# A helical minibinder against an N-acetyltransferase domain

A tyrosine on one of the target's helices lay at the heart of the binding site, within reach of both hydrogen-bonding and hydrophobic side chains. The target was an N-acetyltransferase domain-containing protein, and the binder was an 86-residue helical minibinder.

Target sequence: MSFQIREATIDDIDALCSLTKELKGSSISYEDMNNRLQFVQMSPFDFLYVYEEEETIFGLLGFRIRENLEDVTRYGEISIISVDSTIRRKGIGQVLMDYAEQLAKTHNCIGTWLVSGTNRLEAHPFYKKLGYEVNGYRFVKYF

Starting binder sequence: SEEEKLEELEELKEEQAEIKEEDSKTLKEIEVLRKELRKLEKSEDKEKNKKKIKELRKKIREKRRKVNRGIMELIALYAKEEKVAQ

A model of the two together, with the target as the first chain:
Amino acid sequence: MSFQIREATIDDIDALCSLTKELKGSSISYEDMNNRLQFVQMSPFDFLYVYEEEETIFGLLGFRIRENLEDVTRYGEISIISVDSTIRRKGIGQVLMDYAEQLAKTHNCIGTWLVSGTNRLEAHPFYKKLGYEVNGYRFVKYF
Amino acid sequence: SEEEKLEELEELKEEQAEIKEEDSKTLKEIEVLRKELRKLEKSEDKEKNKKKIKELRKKIREKRRKVNRGIMELIALYAKEEKVAQ
Repeated sequence: MSFQIREATIDDIDALCSLTKELKGSSISYEDMNNRLQFVQMSPFDFLYVYEEEETIFGLLGFRIRENLEDVTRYGEISIISVDSTIRRKGIGQVLMDYAEQLAKTHNCIGTWLVSGTNRLEAHPFYKKLGYEVNGYRFVKYF
Repeated sequence: SEEEKLEELEELKEEQAEIKEEDSKTLKEIEVLRKELRKLEKSEDKEKNKKKIKELRKKIREKRRKVNRGIMELIALYAKEEKVAQ
């Protein structure tokens, strides 16, 4: 009948692990996910949401408020978004993006941004249709 | 009718404004609670304040959930506004 988007709880950890594995291709242990959830729950700047329909979790959304020092503005970063691959054409990704944008507005962010890996070619048209523009490169260095 | 349409749109915008105001107020309340929490966590008496720290964290979580519900309500009202405007 209806769906909701709500903050993730400890009862969602198995679903969070499953949805993260679909996105990243590798597993996160229950203990590691629980630790990440506790970090998010204590942070004033980090949020983790689930899309729930009929007591089943079909998506997740990670969000972070980014403060800029140089022009006293903030952005909403969509740090992770994942939708259950078995549930196509229900528009869950769109619903999560709409939620993230309203969340950013509610927190007085001037916009939202995200990083989509270069190997996520099918996702790029989705973001462009939503009005996102490509305007930079992410440089990564591991230690 | 067009007049009924415009009246409904105005009512929807008023509901939206009320929720935005309430969400803004709740976020300010969270900020106050976070400042109090930080003082207690930095205190050398934080073990004595363990119960109060727990209560503040719980209250912050409850207020965050209230903002989440307001955001969901706003999204629903925006969708309804779009349909009426068609």

All structures and binding effects described here were computed, not measured.

That tyrosine, Tyr99, shared its helix with Gln102, Leu103, Thr106 and His107. Beside them, the target presented strand residues, including Ile5, Glu7 and Phe47, and a loop containing Ser43 and Pro44. The binder's second helix supplied most of the contacts, while its first contributed Leu27 and Arg34. Each variant was made from, and compared with, the best design so far, called the working design.

## 1. N68S, I71F and Y78H

With N68S, I71F and Y78H, the predicted interaction was severely undermined. The binder's Asn68 had hydrogen-bonded to the target's Tyr99 and Ile5 backbone, Ile71 had packed against the target's Tyr99, Gln102, Leu103 and Thr106, and Tyr78 had grazed Gln102. The variant could not be placed reliably on the target. A phenyl ring may have crowded position 71, but the mutations could not be judged separately.

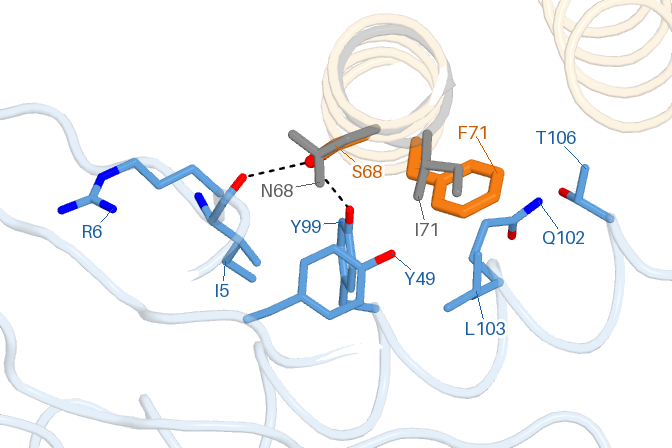
I71F and N68S near the target's Ile5, Tyr99, Gln102, Leu103 and Thr106, with old side chains in gray, new ones in orange and target residues in blue. The close-ups each come from a single predicted structure, whose polar contacts are dashed; only those that persist from model to model count as bonds in the text.

## 2. Q16F

The Q16F variant was expected to bind about as well as the working design. Neither glutamine nor phenylalanine at this first-helix position made lasting contact with the target, so the ring had no evident partner. Elsewhere, the binder's Ile75 lost its packing against the target's Gln102, at no apparent cost. The mutation was not kept.

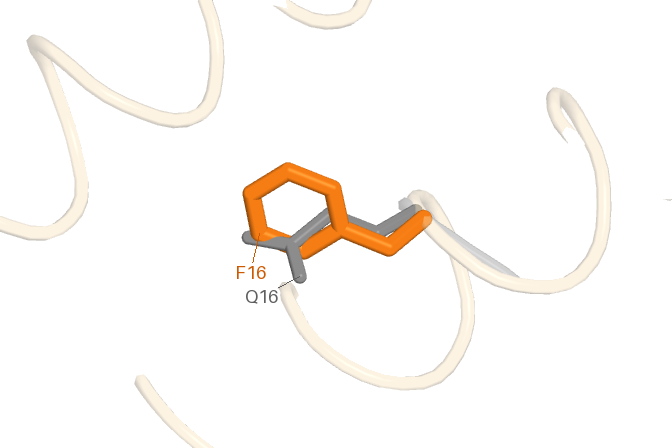
Q16F, with no target residue near enough to be drawn.

## 3. Y78W

Y78W was a predicted loss for binding. The binder's Tyr78 had only brushed the target's Gln102, yet tryptophan left the binding arrangement uncertain. The larger indole may have fitted poorly at this edge, although so light a contact did not explain the loss.

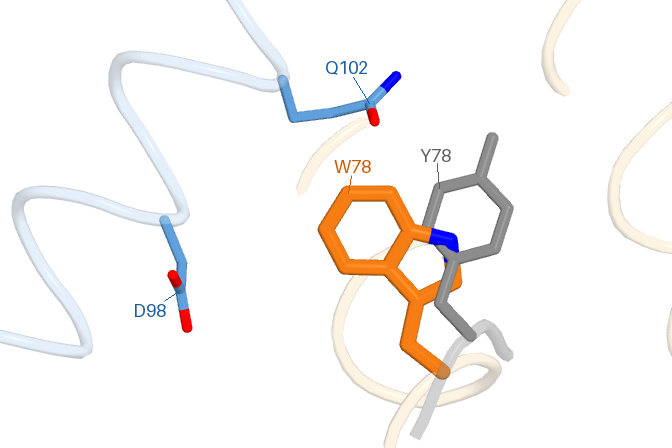
Y78W beside the target's Asp98 and Gln102.

## 4. R64Q, M72L and I75V

Together, R64Q, M72L and I75V greatly weakened the modelled interaction. The binder's Arg64 had formed a salt bridge with the target's Glu7, hydrogen-bonded to the backbone of Ser43 and Asp46, and lain against Phe47. On the same binder helix, Met72 had rested on the target's Phe3, Ile5 and Tyr99, and Ile75 on Tyr99 and Gln102. No dependable complex emerged. Neutral glutamine could not form the salt bridge, but the hydrophobic changes might also have contributed.

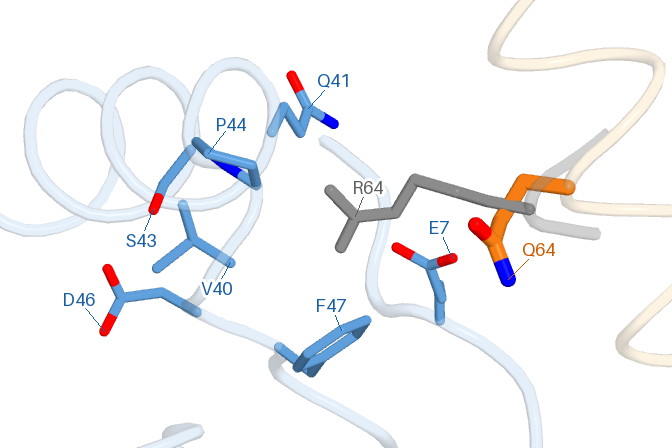
R64Q near the target's Glu7, Ser43, Asp46 and Phe47, with the variant laid onto the earlier design's pose.

## 5. I71M

The I71M variant was predicted to bind far less tightly than the working design. Isoleucine had sat against the target helix from Tyr99 to Thr106, whereas the methionine variant found no convincing position. Both side chains are hydrophobic, so shape probably mattered: isoleucine is compact and branched near the backbone, while methionine is long and flexible.

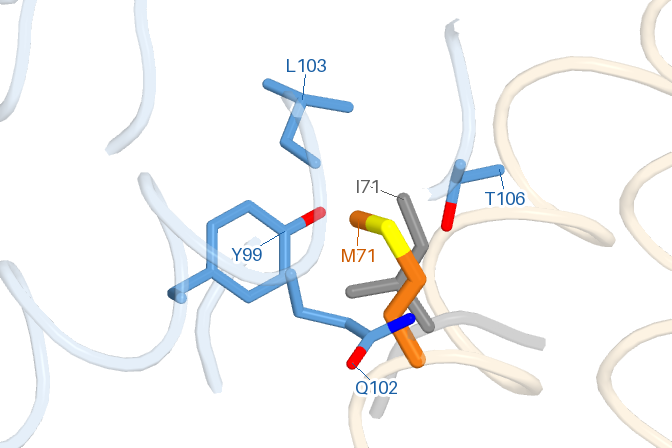
I71M facing the target's Tyr99, Gln102, Leu103 and Thr106.

## 6. K13L, E31A and E81Y

The combination of K13L, E31A and E81Y was computed to be roughly binding-neutral. None of these binder positions engaged the target consistently, before or after. The binder's Tyr78 gained packing and a hydrogen bond with the target's Gln102, but without a net benefit, and the starting sequence remained the working design.

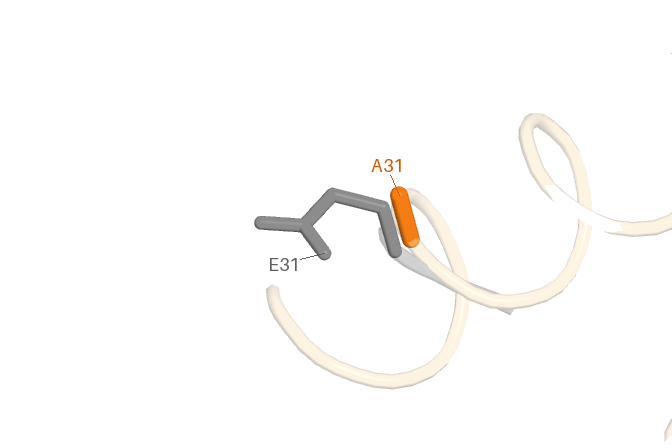
E31A, with no target residue within drawing distance.

## 7. I71T, M72I and Y78N

Due to I71T, M72I and Y78N, the predicted interaction was undermined. The binder's contacts around the target's Tyr99 and Gln102 gave way to an ill-defined complex. Threonine brought a hydroxyl into a largely hydrophobic contact, isoleucine shortened the reach toward the target's Phe3 and Ile5, and asparagine removed an aromatic ring. Any of these could have been costly.

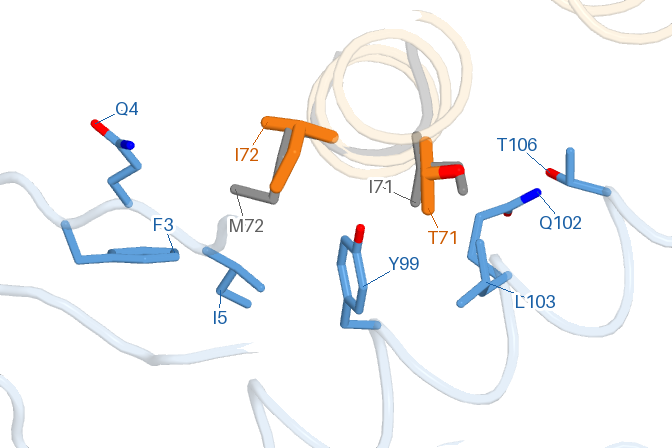
I71T and M72I near the target's Phe3, Ile5, Tyr99, Gln102, Leu103 and Thr106.

## 8. D23N, L27M and R64K

The variant carrying D23N, L27M and R64K was expected to bind much more weakly than the working design. On the binder's first helix, Asp23 had skimmed the target's Thr106, and Leu27 had packed against Thr106 and His107. These changed along with the binder's salt-bridging Arg64, so two separate parts of the interface were altered at once. The resulting model was too uncertain to show which mattered more.

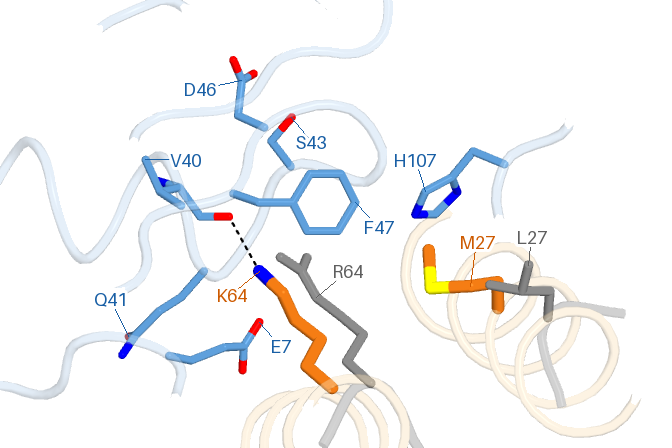
R64K and L27M with the target's Glu7, Ser43, Asp46, Phe47 and His107.

## 9. R34K

R34K was a large predicted loss for binding. The binder's Arg34 had packed against Pro44 in the target's loop, and with lysine no trustworthy arrangement was found. Because the positive charge was retained, the result suggested that arginine's flat guanidinium group had mattered as a packing surface.

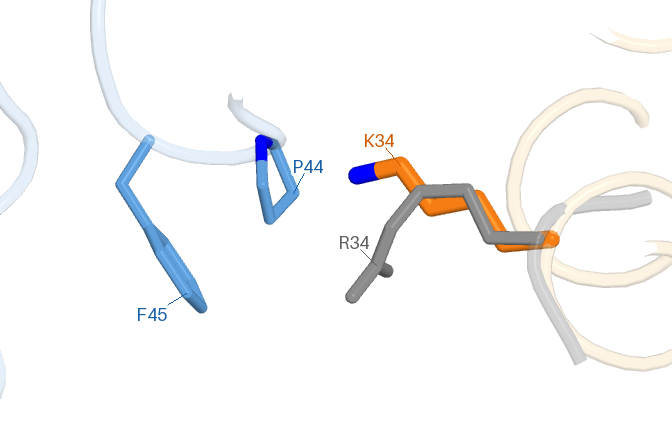
R34K beside the target's Pro44 and Phe45.

## 10. R64K

With R64K alone, the modelled interaction was weakened, and the binder's placement became doubtful. Lysine could in principle still pair with the target's Glu7. Its single amino group, however, probably could not also reach the backbone of Ser43 and Asp46, as arginine's broad array of hydrogen-bond donors had done.

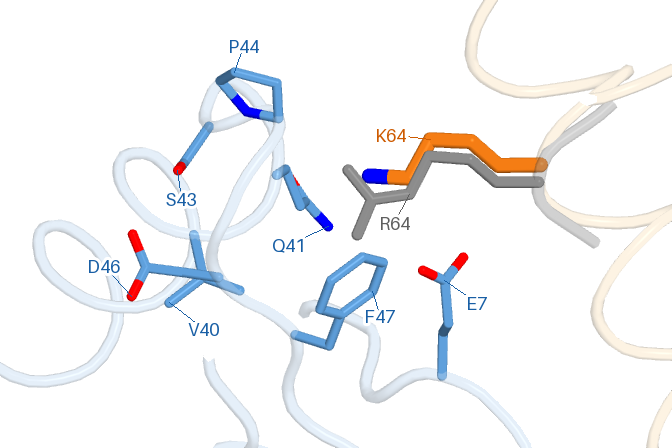
R64K among the target's Glu7, Ser43, Asp46 and Phe47.

## 11. R34E, I71M and I75T

The variant with R34E, I71M and I75T was predicted to bind less tightly than the working design. Packing against the target's Pro44 and Tyr99 helix could no longer be established. Glutamate reversed a charge beside the loop, and threonine made a hydrophobic contact more polar. I71M alone had fared worse still, but such uncertain models offered no explanation for the difference.

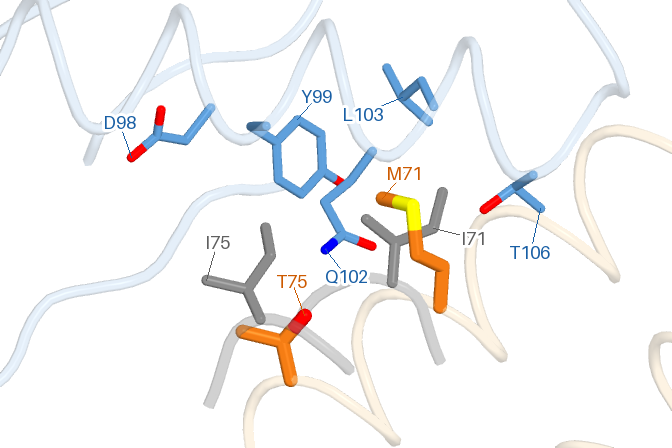
I71M and I75T against the target's Tyr99, Gln102, Leu103 and Thr106.

## 12. N68R

N68R was a major loss for computed binding. The binder's Asn68 had bridged the target's Ile5 backbone and Tyr99, whereas the arginine variant had no well-defined place on the target. A long, charged side chain probably found too little room between strand and helix.

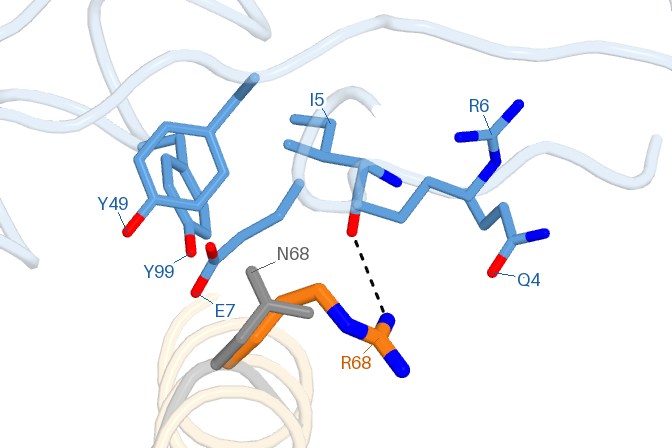
N68R near the target's Ile5, Arg6, Glu7, Tyr49 and Tyr99.

## 13. R65Q

Due to R65Q, the predicted interaction was reinforced. Arg65, on the binder's second helix, had made no persistent contact, and glutamine only just reached the target's Glu7. That slight touch did not account for the gain, though a shorter, neutral side chain may have been easier to accommodate. This variant became the working design.

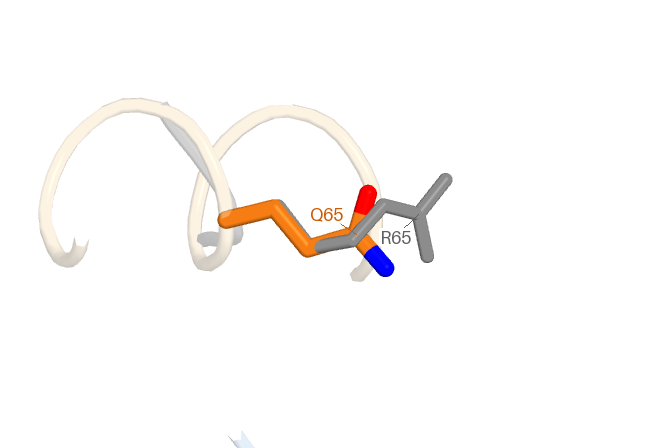
R65Q, with no target residue close enough to appear.

## 14. R34F

The R34F variant was expected to bind far more tightly than the working design. Where arginine had packed only against the target's Pro44, phenylalanine also covered Met42 and Ser43. Aromatic rings stack well on proline and methionine, and the contrast with lysine supported a preference for a flat surface here. R34F was carried forward alongside R65Q.

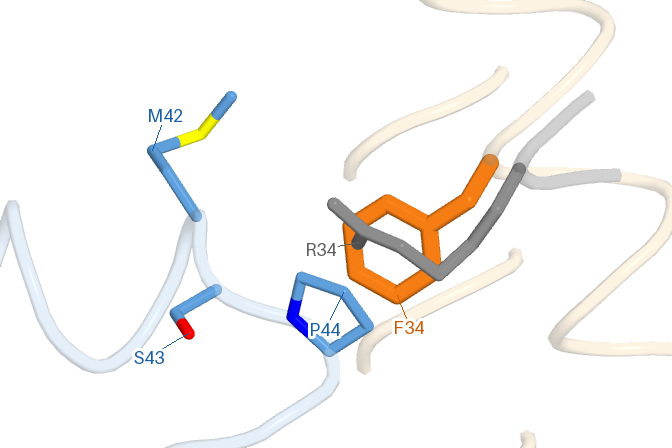
R34F against the target's Met42, Ser43 and Pro44.

## 15. R64Q, Q65H and I71H

R64Q, Q65H and I71H together were a severe predicted loss for binding. The binder's Gln65 had held no stable contact in the working design, but Arg64 had paired with the target's Glu7, and Ile71 had packed against the Tyr99 helix. The variant could not be positioned with any certainty. Losing the salt bridge and introducing a polar ring at position 71 were both plausible causes.

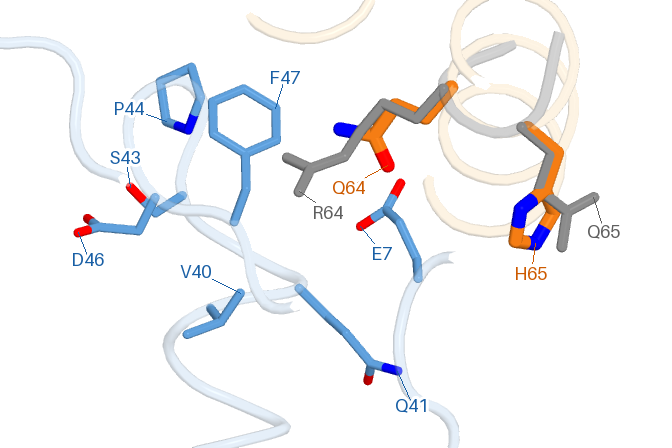
R64Q and Q65H near the target's Glu7, Ser43, Asp46 and Phe47, with the variant superimposed on the earlier design's pose.

## 16. D23H

With D23H, the modelled interaction was essentially undisturbed. Histidine packed against the target's Thr106, which aspartate had scarcely reached. The added contact was probably too peripheral to matter, and the binder retained Asp23.

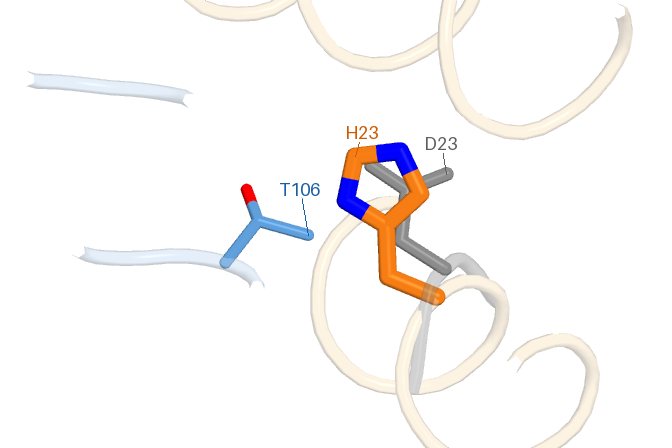
D23H beside the target's Thr106.

## 17. I19T, N68A and I71V

The variant combining I19T, N68A and I71V was predicted to bind more tightly than the working design. Binder position 19 stayed clear of the target. Ala68 gave up asparagine's hydrogen bond to the target's Ile5, but packed against Tyr49 and hydrogen-bonded to Tyr99 through its own backbone. Val71 kept isoleucine's packing partners.

Nearby, the binder's Gln65 now packed against the target's Glu7 and hydrogen-bonded to its backbone. Smaller side chains may have let the helix settle closer, although no single mutation could be credited. All three entered the working design.

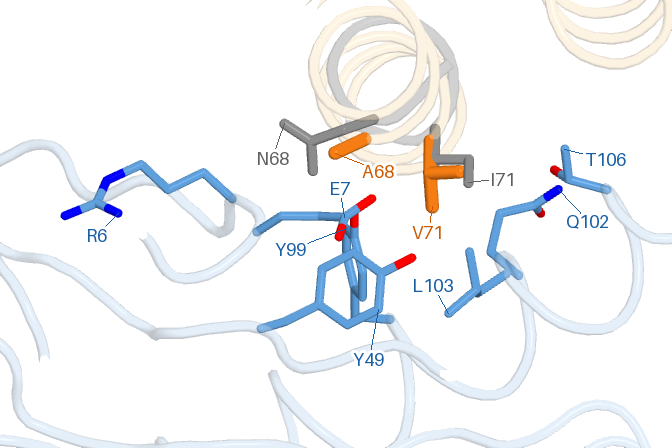
I71V and N68A near the target's Glu7, Tyr49, Tyr99, Gln102, Leu103 and Thr106.

## 18. M72F

M72F was approximately binding-neutral in the prediction. Phenylalanine kept methionine's contacts with the target's Phe3 and Ile5, gained Gln4 and lost Tyr99. One packing partner appeared to compensate for the other, and the binder retained Met72.

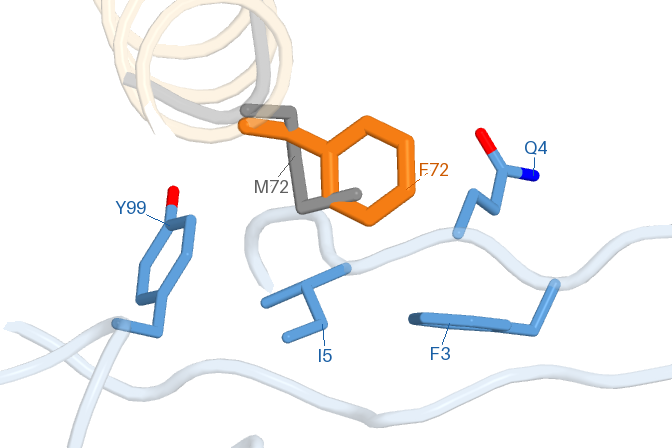
M72F near the target's Phe3, Gln4, Ile5 and Tyr99.

## The final design

The best design was variant 17, which differed from the start by I19T, R34F, R65Q, N68A and I71V. It was predicted to bind far better than the starting binder, with a confidently modelled interface.

Final binder sequence: SEEEKLEELEELKEEQAETKEEDSKTLKEIEVLFKELRKLEKSEDKEKNKKKIKELRKKIREKRQKVARGVMELIALYAKEEKVAQ

In this model, the binder's Arg57 and Arg61 also packed against the target's Met42 and Gln41, respectively. Its Arg64 additionally lay against Gln41 and hydrogen-bonded to the Val40 backbone.

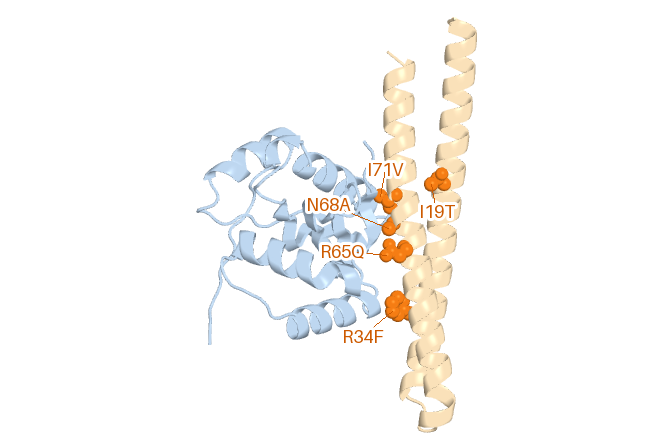
The final complex, with the target in pale blue, the binder in pale orange and side chains that differ from the start as orange spheres.

## What the predictions favored

The predictions favored arginine at binder position 64, joining the target's Glu7 to nearby backbone groups; even lysine fell short. Next to it, glutamine was preferred to arginine at 65. At 34, phenylalanine best covered the target's Met42, Ser43 and Pro44, whereas lysine was strongly disfavored.

Facing the target's Tyr99, the predictions favored compact side chains: alanine or asparagine at 68, and valine or isoleucine at 71, with alanine and valine tested only together. Methionine or phenylalanine served at 72. The binder's Leu27, Leu74 and Ile75 completed the packing along the target helix, though none was varied alone.

The clearest changes to avoid were lysine at 34 or 64, arginine at 68, methionine at 71 and tryptophan at 78. Aromatic or polar residues at 71 were also suspect, having appeared only in combinations predicted to bind worse.